The target was a putative HTH-type transcriptional regulator from Pseudomonadota, possibly just one domain of it: MKKTDNATASKQVKKTKERAALPLSNADLEAFRSNCALASALDIIGDKWSLLLVRDLMFGIDTFSKLQSRPETIPSNILASRLKRLQGQGLIEKTPYQERPVRYRYTLTSVGWALKPILLSLTKWGLDNIEGAVAPDFVRDHIEAAQLSAKSDG

The starting design was a 71-residue minibinder: MPTEKEALDALIEFHNKYNPGEPAETIEELNEHDDLDELEGLINGVEDPEEKEIQKMGLDLFIKKMEELQQ

Predicted starting complex, target first:
């Protein structure tokens, strides 16, 4: 099915409000520097804040005020713009948890959750190469589990 | 000191500054296009204390009016 030519490419613009995320597209080359997969990923998550926000959402830290209170002290204007960008790129979505006045929680889409192995690998690199870097025990457990799985596969 | 209208208009302008893709002209649109947690966080980050106080006044009025409209 992924070999369906023009019709599949046209249907890829399914970027509506659907919860289940479709793969992001670099078909608009003006939005991406190149079609290199790494470069395209960095165009989305290559700033210093985006992966920290994804990390925090995986921890269940899911409102603007909670995200703003994290130790890295993201400036509020940057937090606002990054949440809008991640939402517009289909990595997160927001849902109301209060109606009067409206307040939102943010959650990762399936595409956003697919970043988990990247976060684990980057964290491991930090633990291995940066003196004084730390991670919570449950994150270390996830890193260890990923390493054991990789050894089994070869 | 600003009137209630001036404070609410200032808050709407503040929203539009940070949300140019979803501008608001009324407080109902503000509620549809913004997130109260975000507004609070942005206002708390305002460096000018006089601007911060005006925006806090507008925020308090916005909250009050939205609670009244829920009836």
């Amino acid at each position: 099915m992924k070999k369906t030519d023009n019709a599949t490419a046209s249907k890829q613009v399914k970027k509506t409000k659907e919860r289940a995320a479709l793969p992001l597209s670099n078909a608009d080359l003006e939005a991406f520097r190149s079609n290199c997969a790494l470069a395209s990923a960095l165009d989305i998550i290559g700033d210093k804040w985006s992966l920290l926000l994804v990390r925090d959402l995986m921890f269940g830290i899911d409102t603007f005020s909670k995200l703003q209170s994290r130790p890295e002290t993201i400036p509020s204007n940057i937090l606002a713009s990054r949440l809008k960008r991640l939402q517009g790129q289909g990595l997160i979505e927001k849902t109301p948890y209060q109606e009067r006045p409206v307040r939102y929680r943010y959650t990762l889409t399936s595409v956003g959750w697919a970043l988990k192995p990247i976060l684990l690998s980057l964290t491991k690199w930090g633990l291995d190469n940066i003196e004084g870097a730390v991670a919570p025990d449950f994150v270390r457990d996830h890193i260890e589990a990923a390493q054991l799985s990789a050894k089994s596969d070869g | 000191m600003p009137t209630e209208k001036e404070a609410l208009d200032a808050l709407i302008e503040f929203h539009n500054k940070y949300n140019p893709g979803e501008p608001a002209e009324t407080i109902e649109e503000l509620n549809e296009h913004d997130d109260l947690d975000e507004l609070e966080g942005l206002i708390n980050g305002v460096e000018d204390p006089e601007e911060k106080e005006i925006q806090k006044m507008g925020l308090d009025l916005f909250i009050k009016k939205m609670e009244e409209l829920q009836q």

The site on the target had a helical part, including F64, S76, N77, A80 and K84, and a pair of strands carrying K94, R103, Y104 and Y106, with a loop from E99 to V102 between them. It combined positive charges with small nonpolar surfaces. The binder faced it with N31 in helix 2, a largely acidic stretch from D35 to L42 that ran into helix 3, and the far end of helix 4.

All structures and all shifts in binding described here were computed, and none was checked by experiment. Each variant was built on, and compared with, the best design up to that point, called the template. Changes always refer to the binder.

G41L sent computed binding far down. G41, in helix 3, had only grazed the target's F64, Q68 and S76, and with leucine there the complex could no longer be modelled reliably. Glycine lets a helix lie very close to another surface, so a likely reading is that the light contact concealed a tight fit with no room for leucine.

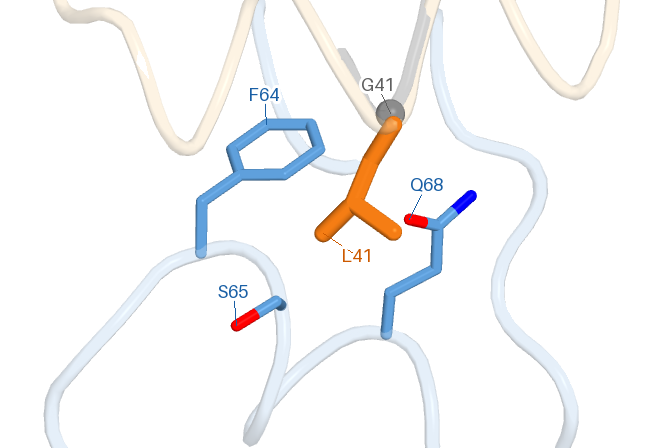
G41L laid onto the template's pose near target F64, S65 and Q68, with the old residue in gray, the new one in orange and the target's residues in blue. In every panel, a dashed line is a polar contact in that particular model; the discussion ignores those that don't recur across predictions.

M66L ranked about level with the template and was not kept. Leucine rested against the target's P101 from helix 4 just as methionine had, and either can offer a nonpolar surface to a proline ring. Elsewhere, the binder's D35 gained a salt bridge to target K94 while hydrogen bonds to the backbone of target V102 and Y104 were lost, a rearrangement with no evident net effect.

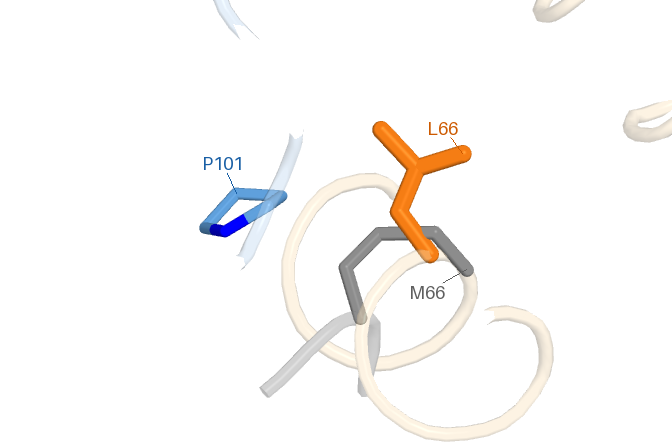
M66L beside target P101.

With E38D/E67Q, computed binding went down and the binder's placement became uncertain. E38 in helix 3 had lain against the target's F64 and A80 and formed a salt bridge with K84, whereas E67 in helix 4 only brushed target R100. Aspartate keeps the charge but is one carbon shorter, so it may have been unable to cover that surface and reach the lysine. The pair of changes did not separate this from the loss of charge at 67.

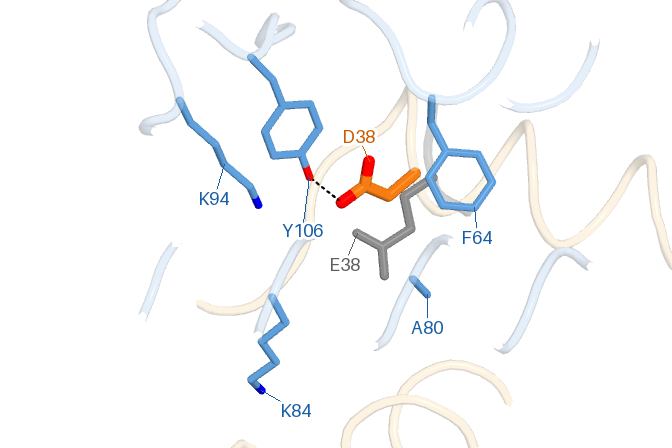
E38D among target F64, A80, K84, K94 and Y106.

Q70M left computed binding essentially unchanged, and the template stayed as it was. In the tail beyond helix 4, both glutamine and methionine leaned on the target's R100. They are similar in length, and the contact apparently did not depend on the amide.

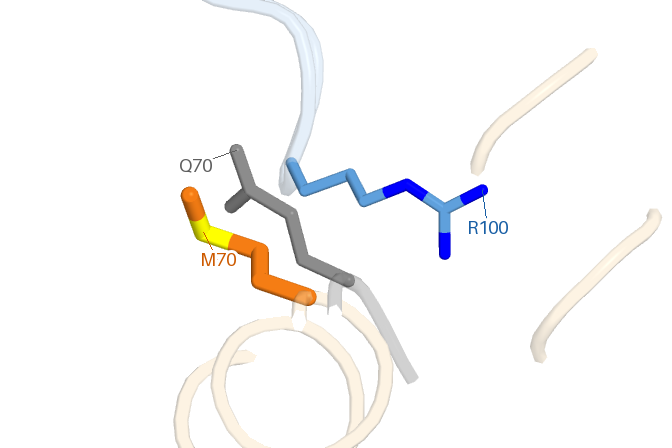
Q70M next to target R100.

N31L/G41Y ranked far lower and yielded no dependable model of the complex. The binder's N31 had sat against the target's V102 and hydrogen-bonded to its backbone, which a leucine side chain cannot do. Tyrosine also put a large ring where G41 had approached the target closely. Either could have done harm, though G41L had already shown that bulk at 41 could be enough.

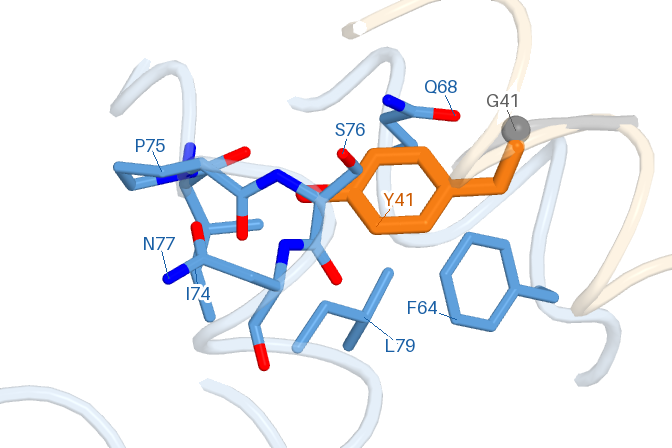
G41Y laid onto the template's pose, with target F64, Q68, S76, N77 and L79 around it.

Computed binding went down for E40Q/F62R, whose position on the target was left unresolved. E40 in helix 3 had formed a salt bridge with the target's R103, and F62 in helix 4 had covered target P101. The variant neutralized the acid and replaced the ring with a positive charge near an already basic loop. Both are plausible costs, but neither change was tried alone.

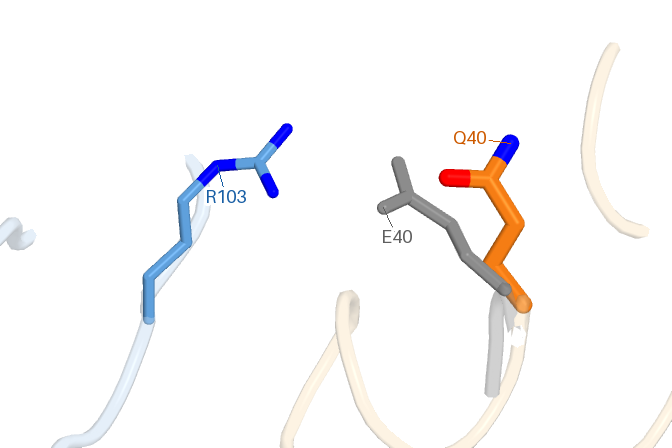
E40Q near target R103.

E38F/Q71P also ranked lower, again without a settled pose. The binder's terminal Q71 had no lasting contact with the target, which made position 38 the likelier cause. Phenylalanine might seem a good match for the target's F64 and A80, but it is bulkier than glutamate and cannot pair with K84.

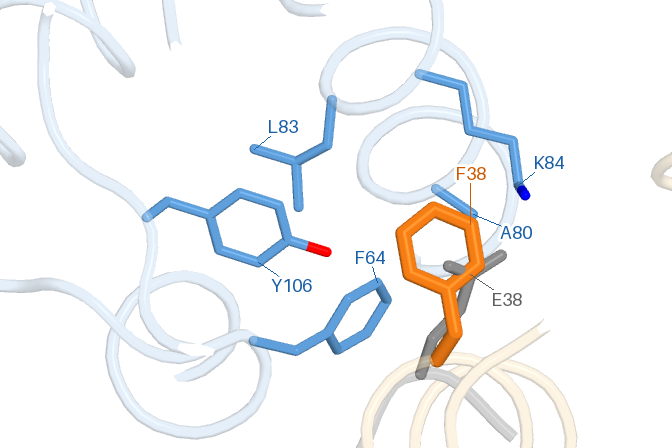
E38F with target F64, A80, L83, K84 and Y106.

Q71N made no appreciable difference to the ranking and was set aside. Neither amide engaged the target consistently, as might be expected at the free end of the binder.

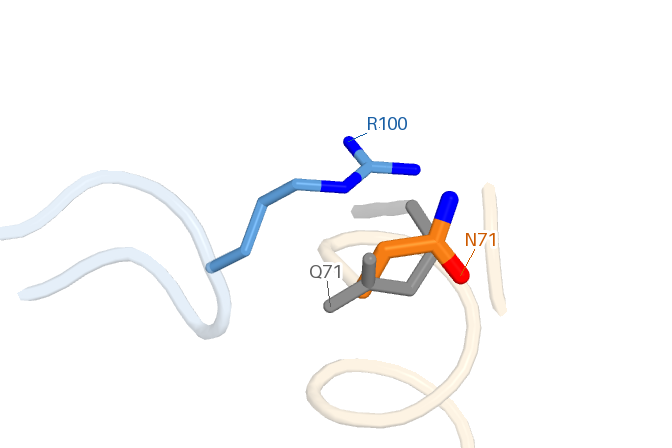
Q71N in the vicinity of target R100.

For G41E/Q70L, computed binding fell and no trustworthy arrangement emerged. Position 70, which lay against target R100, had already accepted a nonpolar methionine, so suspicion fell mainly on 41. An acid suits the site's overall charge, but G41 faced the target's uncharged F64, Q68 and S76, where glutamate probably found neither space nor a positive partner.

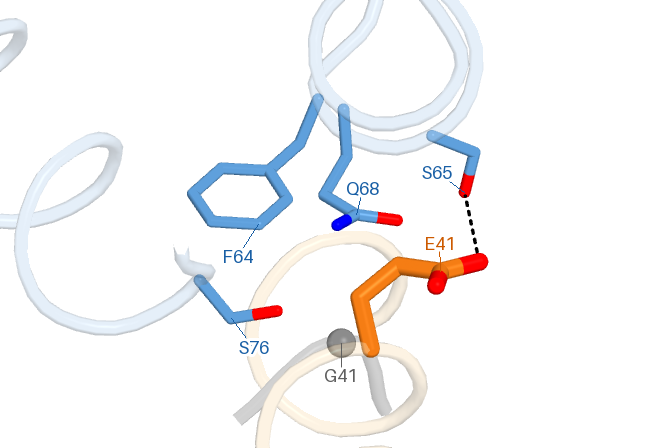
G41E facing target F64, S65, Q68 and S76.

D37E ranked below the template. D37, near the start of helix 3, had hydrogen-bonded to the target's Y97 and lain along R103, forming a salt bridge with it. With glutamate the pose became doubtful even though the charge was the same. This suggested that the short side chain held its carboxylate at a distance that an extra carbon upset.

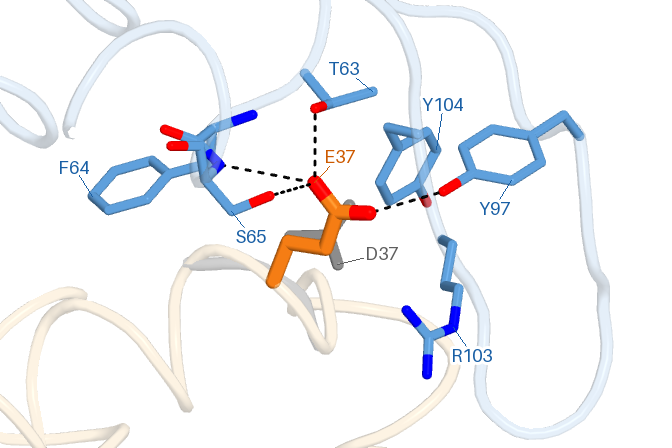
D37E among target F64, Y97, R103 and Y104.

M66F neither raised nor lowered computed binding noticeably, and methionine was retained. The ring reached the target's R100 as well as P101, but the binder's Q70 lost its own contact with R100, so one contact may simply have replaced another. Position 66 appeared to accept nonpolar side chains of quite different shapes.

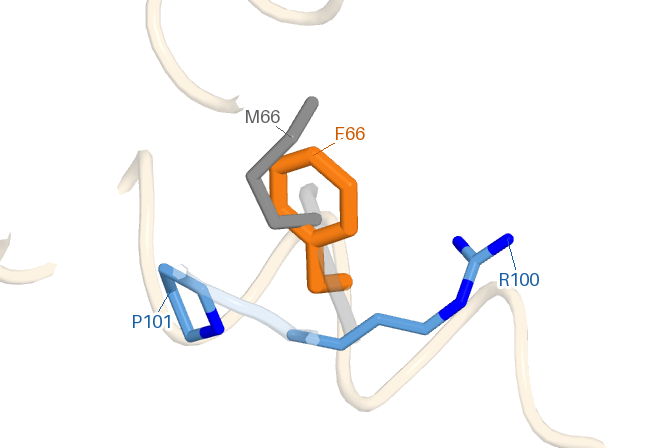
M66F against target R100 and P101.

L36F raised computed binding and became the template. At the start of helix 3, phenylalanine did what leucine had done, fitting against the target's P101 and R103 while its backbone hydrogen-bonded to that of V102. The differences lay nearby. The binder's D34 and D35 gained salt bridges to target K84 and K94, respectively, and D37 settled against F64. In exchange, binder D35 lost its bond to the backbone of target Y104, D37 its bond to Y97, and E40 its salt bridge to R103. The ring may have reseated the acidic stretch more favorably, but its own contacts did not explain the gain.

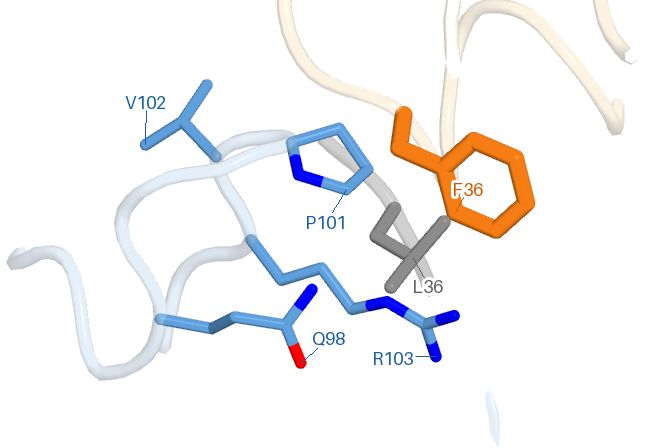
L36F with target Q98, P101, V102 and R103.

N31D/G41H drove computed binding far down, leaving no credible pose. In the new template, N31 hydrogen-bonded to the backbone of the target's E99 and V102, and the backbone of G41 bonded to target S76 and N77. Aspartate has nearly the shape of asparagine but lacks its hydrogen-bond donor, and would bring a negative charge toward backbone carbonyls. Histidine probably obstructed the close approach at 41. Their shares of the loss could not be told apart.

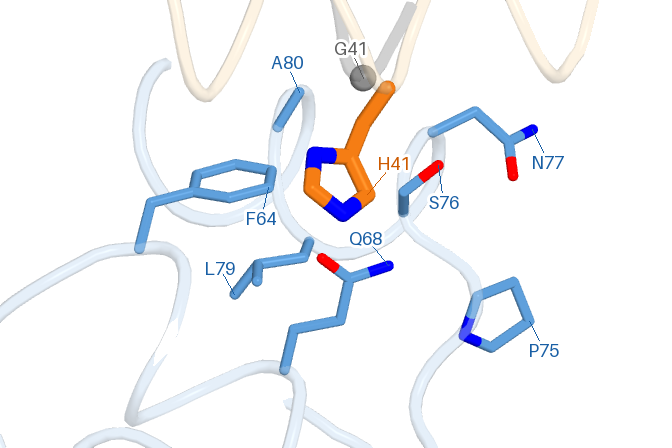
G41H laid onto the template's pose beside target F64, Q68, S76, N77 and A80.

N31F ranked far lower too, and the binder could not be placed with any certainty. This variant isolated position 31. Phenylalanine could in principle cover the target's V102, but it could not reproduce the amide's hydrogen bonds to the E99 and V102 backbone, and it needed more room. The loop seemed to call for a compact donor, which fitted the earlier variants carrying leucine or aspartate here.

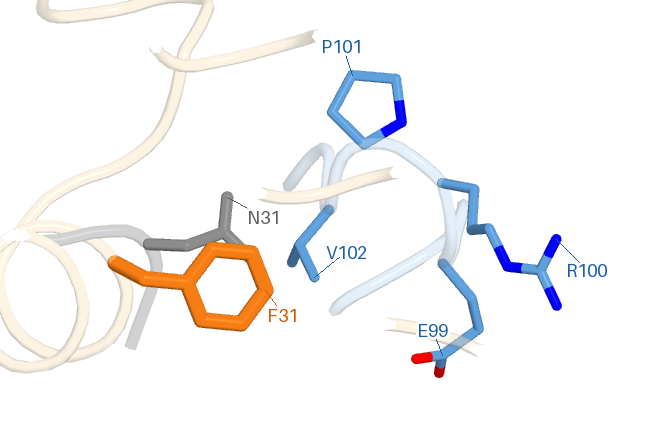
N31F beside the target loop of E99, R100, P101 and V102.

Computed binding dropped steeply with D37S/E38D, and the modelled pose was unreliable. The binder's D37 had been resting on target F64 and R103 and pairing with the arginine's charge. E38 had stretched across target F64, A80 and K84, with salt bridges to K84 and K94 and a hydrogen bond to Y106. Removing one charge and shortening the reach of the other probably undermined the center of the interface, though neither change could be blamed alone.

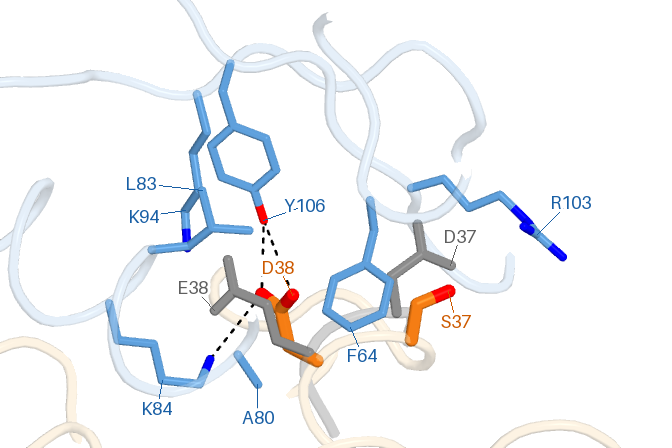
D37S/E38D with target F64, A80, K84, K94, R103 and Y106.

F36V/L69Q ranked far higher and took over as the template. Valine, although much smaller, kept the contacts with the target's P101 and R103 and the backbone bond to V102. At the end of helix 4, L69 had scarcely reached target R100, whereas glutamine hydrogen-bonded to it, a natural pairing of an amide oxygen with arginine. The binder's E22 took up a salt bridge with target K94 as D35 and E38 lost theirs. Binder N31 gained contact with target P101 and the E32 backbone bonded to Y104, while G41 lost its bond to S76. Valine may have allowed a closer fit and glutamine may have secured the helix end, but the gain belonged to the pair.

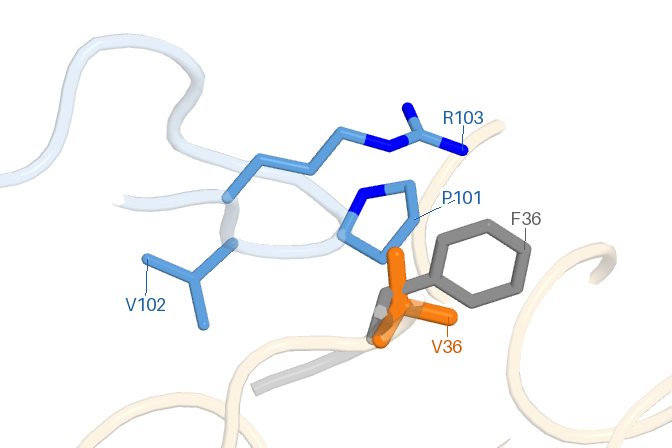
F36V against target P101, V102 and R103.

E38Q brought computed binding far down. Glutamine still lay against the target's F64, A80 and K84 and hydrogen-bonded to Y106, but the salt bridge with K84 became a neutral hydrogen bond and contact with L83 disappeared. The binder's V36 also lost its backbone bond to target V102, and D37 no longer lay along R103, although D35 gained a bond to Y106. Since the side chain was almost the same size, this was the clearest sign that the charge at 38 mattered. The aspartate variants suggested that length did too.

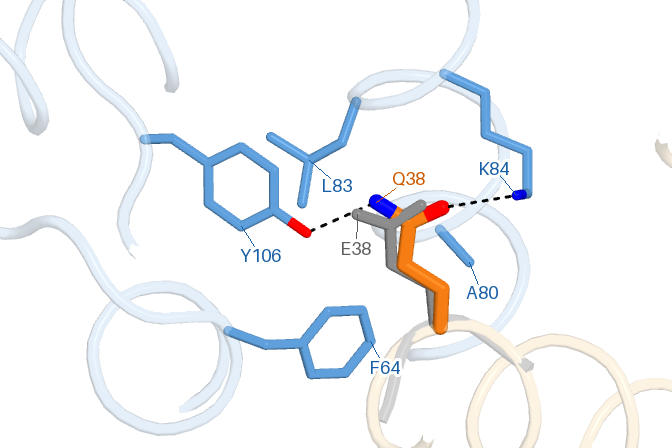
E38Q among target F64, A80, L83, K84 and Y106.

V36L/Q69E ranked far lower and was not adopted. Leucine kept valine's contacts with target P101, V102 and R103, and glutamate turned the hydrogen bond with R100 into a salt bridge. The binder's D37 and E40 regained their starting bonds to target Y97 and R103, and L42 touched S76. However, binder E22 and the H33 backbone let go of target K94, and the E32 backbone let go of Y104. Leucine may have returned the binder toward its original seating, but an effect of glutamate could not be excluded. Added salt bridges were evidently no guarantee of better predicted binding.

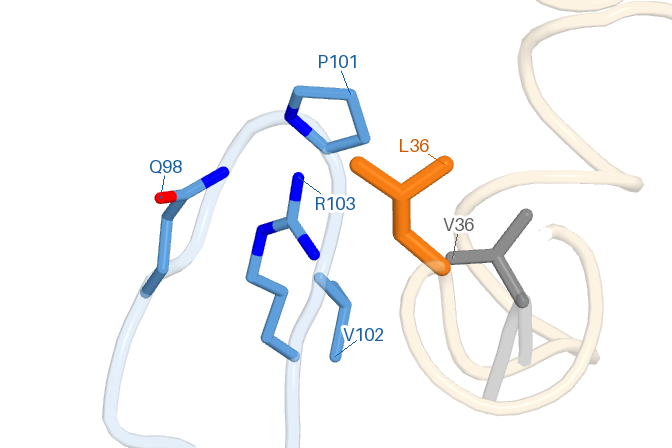
V36L with target Q98, P101, V102 and R103.

The best design overall was the F36V/L69Q variant, which differed from the start by L36V/L69Q, ranked far above it and had a confidently predicted interface: MPTEKEALDALIEFHNKYNPGEPAETIEELNEHDDVDELEGLINGVEDPEEKEIQKMGLDLFIKKMEEQQQ

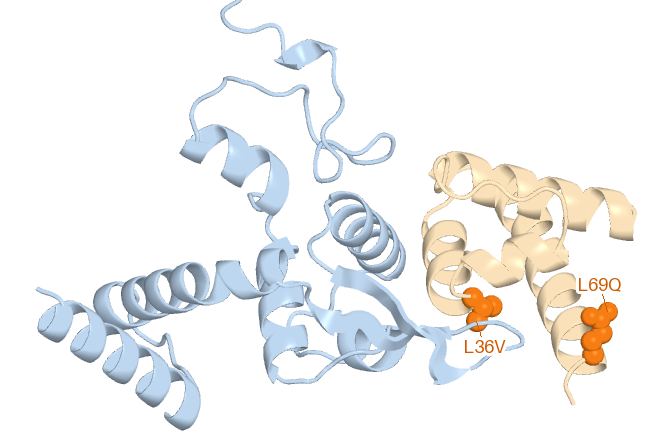
The whole final complex, with the target in pale blue, the binder in pale orange and the side chains that differ from the start as orange spheres.

For this target, the predictions favor a binder with precisely placed acids at its center: glutamate at 38, spanning the target's F64 and A80 and bonding to K84 and Y106, and aspartate at 37 against R103. They favor asparagine at 31 to bond to the target loop's backbone, and glycine at 41, where the binder passes close to target S76 and N77. Position 36 does best with a nonpolar side chain against target P101 and R103. Phenylalanine outranked leucine there, and the top combination was valine with glutamine at 69 bonding to target R100. Position 66 tolerates several nonpolar residues, while 70 and 71 offered no predicted gain. The predictions argue against larger residues at 41, losing the donor at 31, lengthening the acid at 37, shortening or neutralizing the one at 38, and adding charge merely because the site is basic.